# Minibinder mutations against a Flavobacterium PrcB C-terminal domain-containing protein

A loop tryptophan, with lysines nearby, is the most distinctive residue of this site on the target, a PrcB C-terminal domain-containing protein from Flavobacterium. All structures and binding changes described here were computed, and none was checked by experiment.

Target sequence: MKNILILFIVFTFFCCKPKNEDFKFYECEFLFSEVAGNPFDSIDKYNKWVDNKQDAINLKVHFNDLELNKRNLDSLYKTKAQYFFIIGGGGIWVQAKNCRAEIKNDTLFIIYKPKWNREPVGEAASTMICMELDKTKYPNYRELTIDYIQE

Starting binder, 90 residues: MKVEVDGIEVDAESEQEGDKLVVKAKVKFEGEEEDLEFVFSRGMLNMAEEDDVEKSGVVELSDERILILVTLSKKDGEYKVEIEAAELLL

Predicted starting complex, target first:
Amino acid sequence: MKNILILFIVFTFFCCKPKNEDFKFYECEFLFSEVAGNPFDSIDKYNKWVDNKQDAINLKVHFNDLELNKRNLDSLYKTKAQYFFIIGGGGIWVQAKNCRAEIKNDTLFIIYKPKWNREPVGEAASTMICMELDKTKYPNYRELTIDYIQE
Amino acid sequence: MKVEVDGIEVDAESEQEGDKLVVKAKVKFEGEEEDLEFVFSRGMLNMAEEDDVEKSGVVELSDERILILVTLSKKDGEYKVEIEAAELLL
């Protein structure tokens, strides 16, 4: 019995699907109080690639994770590029942990599984999310079309 | 609620204002003080029933940038806000 139990535990770990390590998703914040809840005026400022320190500083975005905010940006952008996007609202909430990416042909699909807010009155649970890409594997990332698939 | 970490003092109170939960924090560092506010909308409160909701904010005090990280959760049938981190950024 003890050996059978150990085998099941090991088998369960091996059956878990690993996440794609080439794409990581993180939640972040931007100062929004002065904009008063019109995220569409901000979409063109954020739905873009960031791959250098100056652009990252100019974006004025903070991650909802302490260690992510402490990373050396010059070192980060040697191998990573970031795509910041706003998603959710209209009765849905999108969390970074429920996002993944797939590249097919010339399109990068951001695939997300939302949670439904059954009370859409008052607000959007809009979230800013950072997709962090290993650009050493995808050096032509800026040429990709970004598209979204809701699951 | 009060938190002190590495000389950073955060004194925060939460209050429901209409259908929102507002957290008003006073952040003190090296004799200087700034206010920081976190707003959790009704939609975010609903989401906290299913999963924790995280927010961050930054204040500048004494030529330093200070990150405050908060988590909204629902525990024992009540919404609870916790300060998860208070730390200097580069």
């Amino acid at each position: 019995m003890k050996n059978i139990l150990i085998l099941f535990i090991v088998f369960t770990f091996f059956c878990c699907k690993p996440k794609n390590e080439d794409f990581k998703f993180y939640e972040c914040e931007f100062l929004f109080s002065e904009v008063a809840g019109n995220p569409f005026d901000s979409i063109d400022k954020y739905n873009k690639w960031v791959d250098n320190k100056q652009d990252a500083i100019n974006l004025k975005v903070h991650f909802n994770d302490l260690e992510l905010n402490k990373r050396n940006l010059d070192s980060l952008y040697k191998t990573k590029a970031q795509y910041f996007f706003i998603i959710g609202g209209g009765g849905i909430w999108v969390q970074a942990k429920n996002c993944r990416a797939e590249i097919k042909n010339d399109t990068l699909f951001i695939i997300y599984k939302p949670k439904w807010n059954r009370e859409p009155v008052g607000e959007a649970a809009s979230t800013m999310i950072c997709m962090e890409l290993d650009k050493t594997k995808y050096p032509n990332y800026r040429e990709l079309t970004i598209d979204y698939i809701q699951e | 609620m009060k938190v002190e970490v590495d000389g950073i003092e955060v004194d925060a109170e939460s209050e429901q204002e209409g259908d929102k939960l507002v957290v008003k924090a006073k952040v003190k560092f090296e004799g200087e003080e700034e206010d920081l506010e976190f707003v959790f909308s009704r939609g975010m409160l609903n989401m906290a029933e299913e999963d924790d909701v995280e927010k961050s904010g930054v204040v500048e005090l004494s030529d330093e940038r200070i990150l405050i990280l908060v988590t909204l959760s629902k525990k024992d049938g009540e919404y609870k806000v916790e300060i998860e981190a208070a730390e200097l950024l580069l």

In the starting model, the binder's first helix and the residues after it met target Trp93 and the loop around Asn117. Binder strands 5 to 7 lay along target His62, Asn64 and a helix bearing Leu66, Asn69 and Lys70. Each mutant was made from the running best and compared with it, and all mutations are in the binder.

## N46R and M47I

N46R with M47I, both in helix 1, ranked worse than the start. Asn46 had hydrogen-bonded to target Asn117 and Glu119, while Met47 had rested against Trp93 and Asn117. The mutant could not be placed reliably, so its contacts were unknown and neither mutation could be singled out.

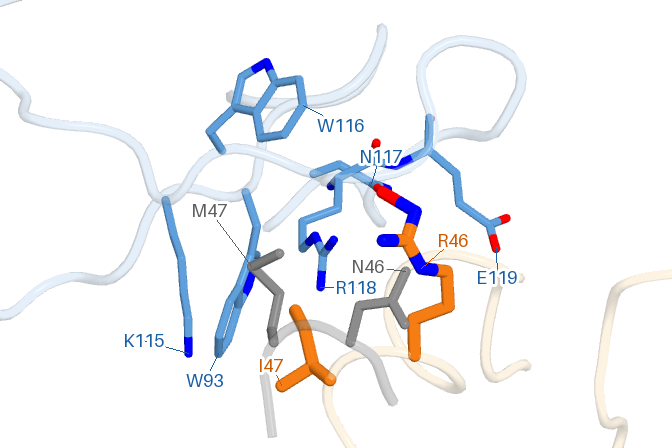
M47I and N46R near target Trp93, Asn117 and Glu119, with old side chains gray, new ones orange and target residues blue. Throughout, dashed lines are the polar contacts of just the one model drawn; the text counts only contacts that most of the models share.

## L67T and E87D

The pair L67T and E87D was predicted to impair binding. Leu67 on strand 6 had touched target Leu66 and Asn69, and Glu87 on strand 7 had formed a salt bridge with Lys70. No dependable pose emerged, but the shorter, more polar pair may have covered this helix less well.

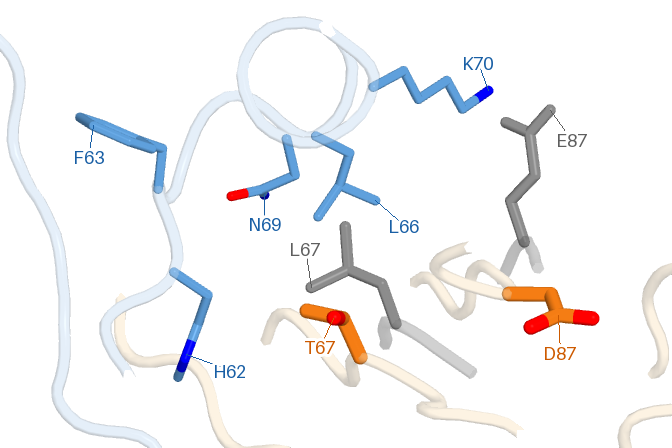
L67T and E87D beside target Leu66, Asn69 and Lys70.

## D51L, E54Q and E87K

Combining D51L, E54Q and E87K gave a predicted loss and an uncertain pose. Loop residue Asp51 had hydrogen-bonded to target Gln95 and paired with Lys97 and Lys115, which leucine cannot do. Glu54 had only grazed the target, while E87K reversed a charge facing Lys70. Their separate effects were unresolved.

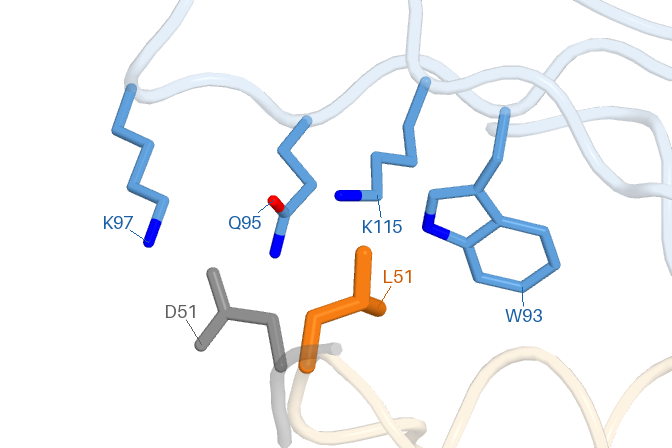
D51L among target Trp93, Gln95, Lys97 and Lys115.

## N46R and R65Y

With N46R and R65Y, the binder was less likely to bind, by the model, and had no settled position. Arg65 on strand 6 had made no lasting contact. Suspicion therefore fell on N46R, which again replaced the amide bonded to target Asn117 and Glu119, though it was never tested alone.

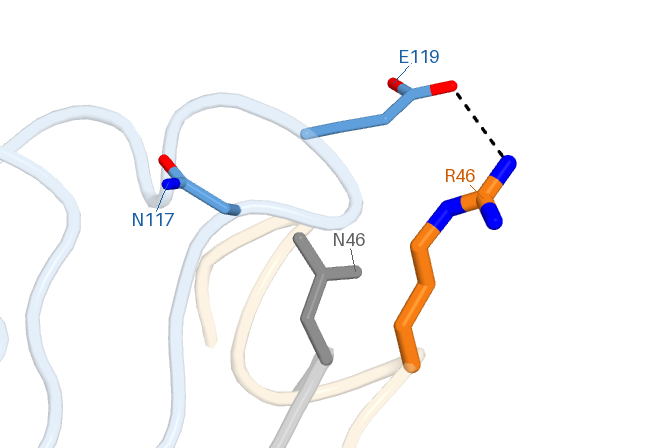
N46R next to target Asn117 and Glu119.

## K55R

K55R, on strand 5, ranked better and became the running best. Lysine had only brushed target Glu29 and Asn64, whereas arginine lay against Glu29 and formed a salt bridge, probably helped by its longer reach and broad guanidinium group. Elsewhere, binder Glu50 paired with target Lys115, and binder Leu69 reached Leu66.

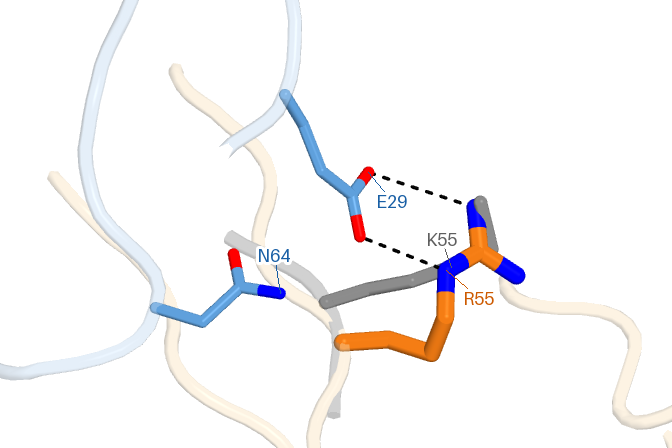
K55R with target Glu29 and Asn64.

## M47Q, E60R and L90Y

A large predicted loss followed M47Q, E60R and L90Y. Met47 had been lying against target Trp93 and Lys115, terminal Leu90 had touched Leu73, and Glu60 had no regular partner. Without a trustworthy pose, the loss could not be traced to any one change.

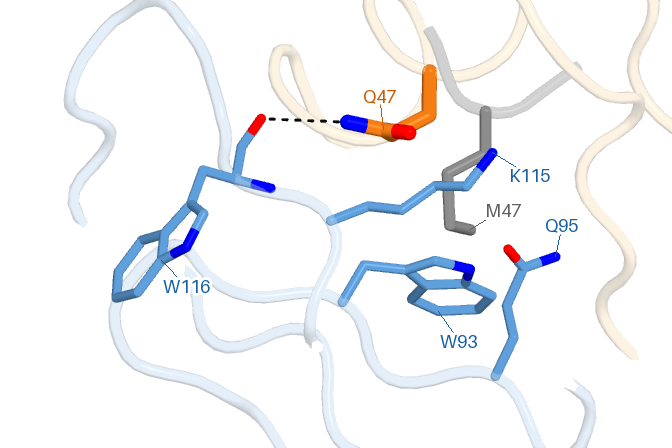
M47Q near target Trp93 and Lys115.

## V58H and E60D

V58H and E60D, on strand 5, were predicted to be harmless but no improvement, and were not kept. Val58 had touched target Leu31 and His62; histidine retained only Leu31. Residue 60 stayed out of contact. Binder Glu50 traded its salt bridge with target Lys115 for one with Arg118, among other shifts that apparently balanced out.

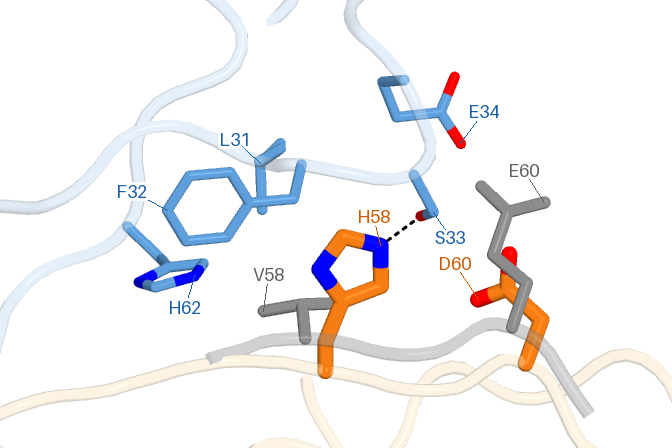
V58H and E60D with target Leu31 through Glu34 and His62.

## S41Y, D51Q and E54Q

The ranking hardly moved with S41Y, D51Q and E54Q, so the running best stayed. Tyr41 settled against target Glu123, which serine had scarcely reached. Gln51 replaced the salt bridge to Lys97 with a hydrogen bond, and residue 54 kept its backbone bond to Asn64. Binder Gly43 and Asn46 lost their hydrogen bonds to Asn117. In this combination, a neutral polar group sufficed at position 51.

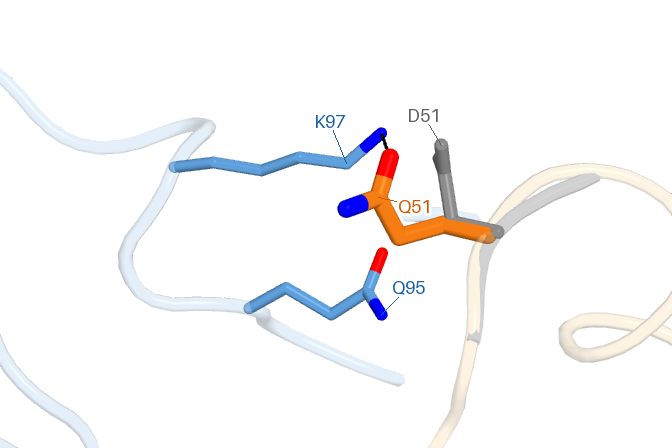
D51Q beside target Gln95 and Lys97.

## D52E

D52E alone ranked far worse and left the pose undetermined. Asp52 had made only glancing contact with target Gln95, so the contacts did not explain the result. The shorter aspartate may have helped shape the binder's own loop.

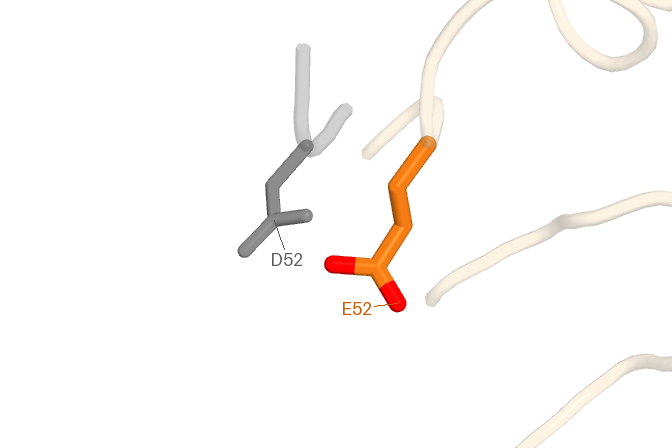
D52E, with no target residue close enough to be drawn.

## S56T

S56T, on strand 5, was predicted to impair binding severely. Ser56 had hydrogen-bonded to target His62 and Asn64, and through its backbone to Glu29. Threonine keeps the hydroxyl, yet no convincing complex formed, suggesting that its extra methyl did not fit this polar spot.

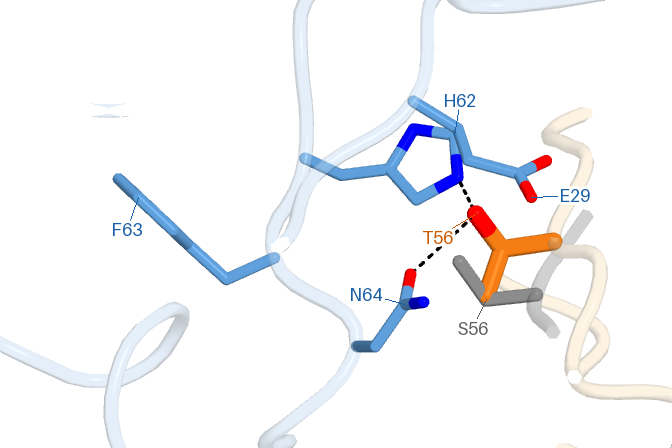
S56T among target Glu29, His62, Phe63 and Asn64.

## S56G, V58T and A86W

The mutant carrying S56G, V58T and A86W was far less likely to bind, by the model, and its placement was unreliable. Glycine removed the Ser56 hydroxyl, threonine added polarity where Val58 had met target Leu31 and His62, and tryptophan added bulk where Ala86 had skimmed Leu66. Any of these could have contributed.

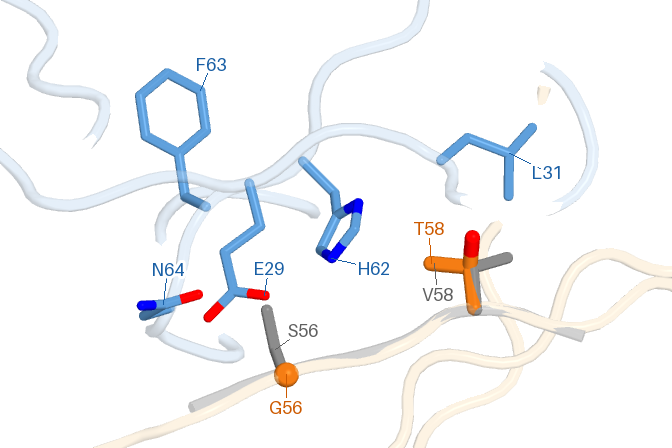
S56G and V58T laid onto the earlier design's pose, near target Glu29, Leu31, His62 and Asn64.

## D51R, R55M and L67H

Together, D51R, R55M and L67H were predicted to be very harmful. Arg51 brought a positive charge where aspartate had paired with target Lys97, and Met55 could not form the Glu29 salt bridge. His67 replaced a leucine nestled against His62, Leu66 and Asn69. Poorer charge matching was a plausible cause, but no firm pose supported it.

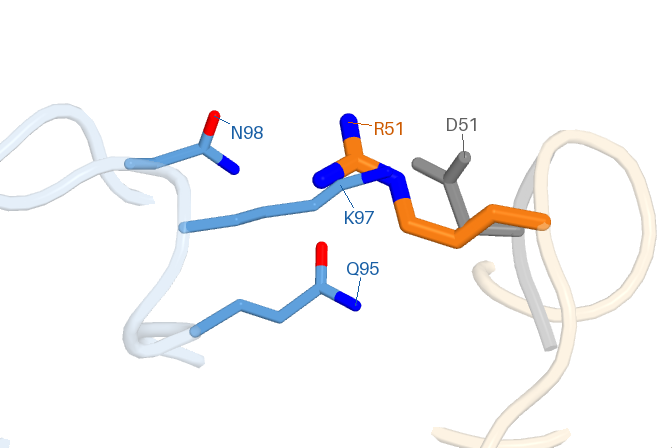
D51R laid onto the earlier design's pose, beside target Gln95, Lys97 and Asn98.

## M47V

On its own, M47V produced a large predicted loss, with no credible pose. Methionine had reached target Trp93 and Lys115. Valine, like the isoleucine tried earlier, branches next to the backbone, which may have suited neither the binder's helix nor the space beside the tryptophan.

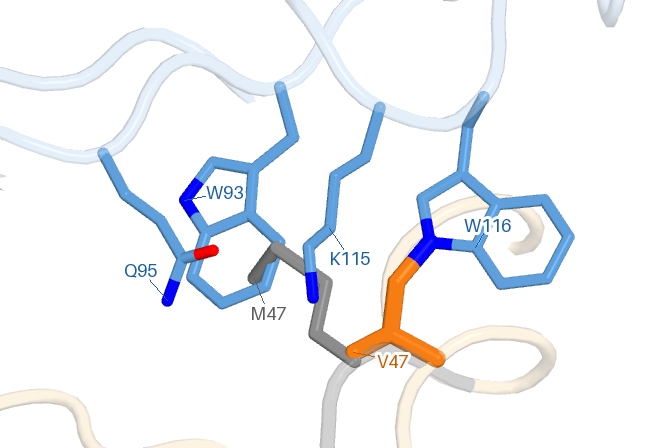
M47V by target Trp93, Gln95 and Lys115.

## M47N, L67V and E87K

M47N, L67V and E87K were jointly predicted to improve binding, and this mutant became the running best. Asn47 kept the contact with target Trp93 but not Lys115, so methionine was not essential. Val67 touched only Leu66. Glu87 had already lost its steady contact, and lysine there barely reached Lys70.

The gain may have come from nearby adjustments: binder Asp51 now met Trp93 and hydrogen-bonded to Gln95, and Ala86 rested on Leu66. The Glu50 salt bridge to Lys115 and the Leu90 contact with Leu73 disappeared. No single mutation could take the credit.

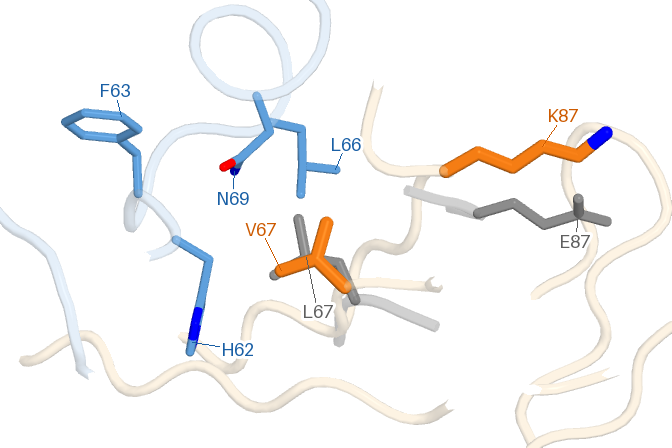
L67V and E87K with target His62, Leu66 and Asn69.

## N46F and E54G

N46F plus E54G ranked worse. Phe46 lay against target Arg118 and Glu119, where asparagine had by now made little contact, and Gly54 removed an acid close to Glu27. Although both changes looked favorable locally, binder Val58 lost Leu31 and Val67 lost Leu66. Glycine may also have loosened strand 5.

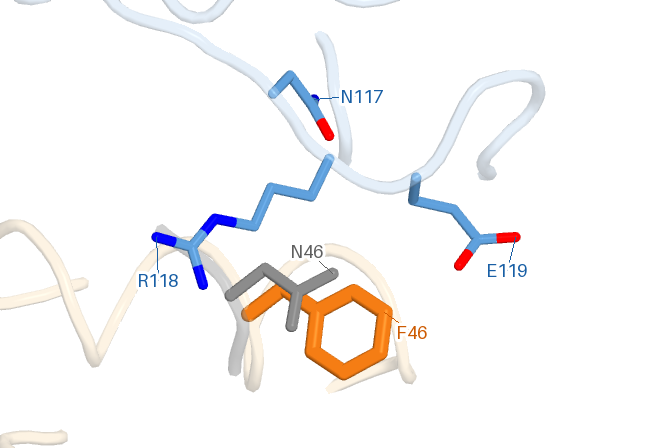
N46F against target Asn117, Arg118 and Glu119.

## E50D and A86V

E50D with A86V brought a large predicted gain and became the running best. On strand 7, Val86 touched both target Leu66 and Lys70, whereas alanine had reached only Leu66. In helix 1, Asp50 largely withdrew from Lys115. Binder Glu54 gained contact with Asn64, Val58 traded Leu31 for Lys60, and Arg65 hydrogen-bonded to the Ile57 backbone. Fuller nonpolar packing by valine was a reasonable explanation, although the mutations were not separated.

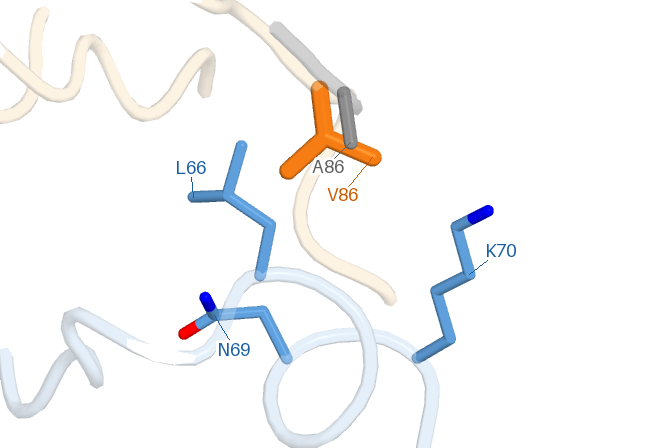
A86V facing target Leu66, Asn69 and Lys70.

## The resulting design

The overall best carried M47N, E50D, K55R, L67V, A86V and E87K. It ranked far better than the start, and its interface was predicted with confidence.

Final sequence: MKVEVDGIEVDAESEQEGDKLVVKAKVKFEGEEEDLEFVFSRGMLNNAEDDDVERSGVVELSDERIVILVTLSKKDGEYKVEIEAVKLLL

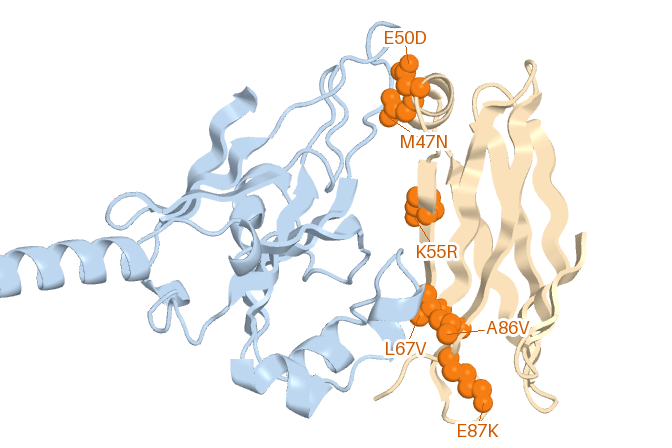
The whole final complex, with the target pale blue, the binder pale orange and side chains that differ from the start as orange spheres.

## What this target wants from a binder

The predictions favored arginine at binder position 55 to pair with target Glu29, and serine at 56 to hydrogen-bond with His62 and Asn64. Around target Trp93, the best model placed Asn47, Val53 and Asp51, whose acid also engaged Gln95, Lys97 and Lys115. Glutamine was tolerated at 51 in one combination. Target Leu66 was covered by modest nonpolar side chains, binder Val67, Leu69 and Val86, while Val58 met Lys60 and His62.

The clearest changes to avoid, each predicted to be very harmful alone, were M47V, D52E and S56T. Large residues at 46, leucine or arginine at 51, and polar residues at 67 were also disfavored, but only in combination with other mutations.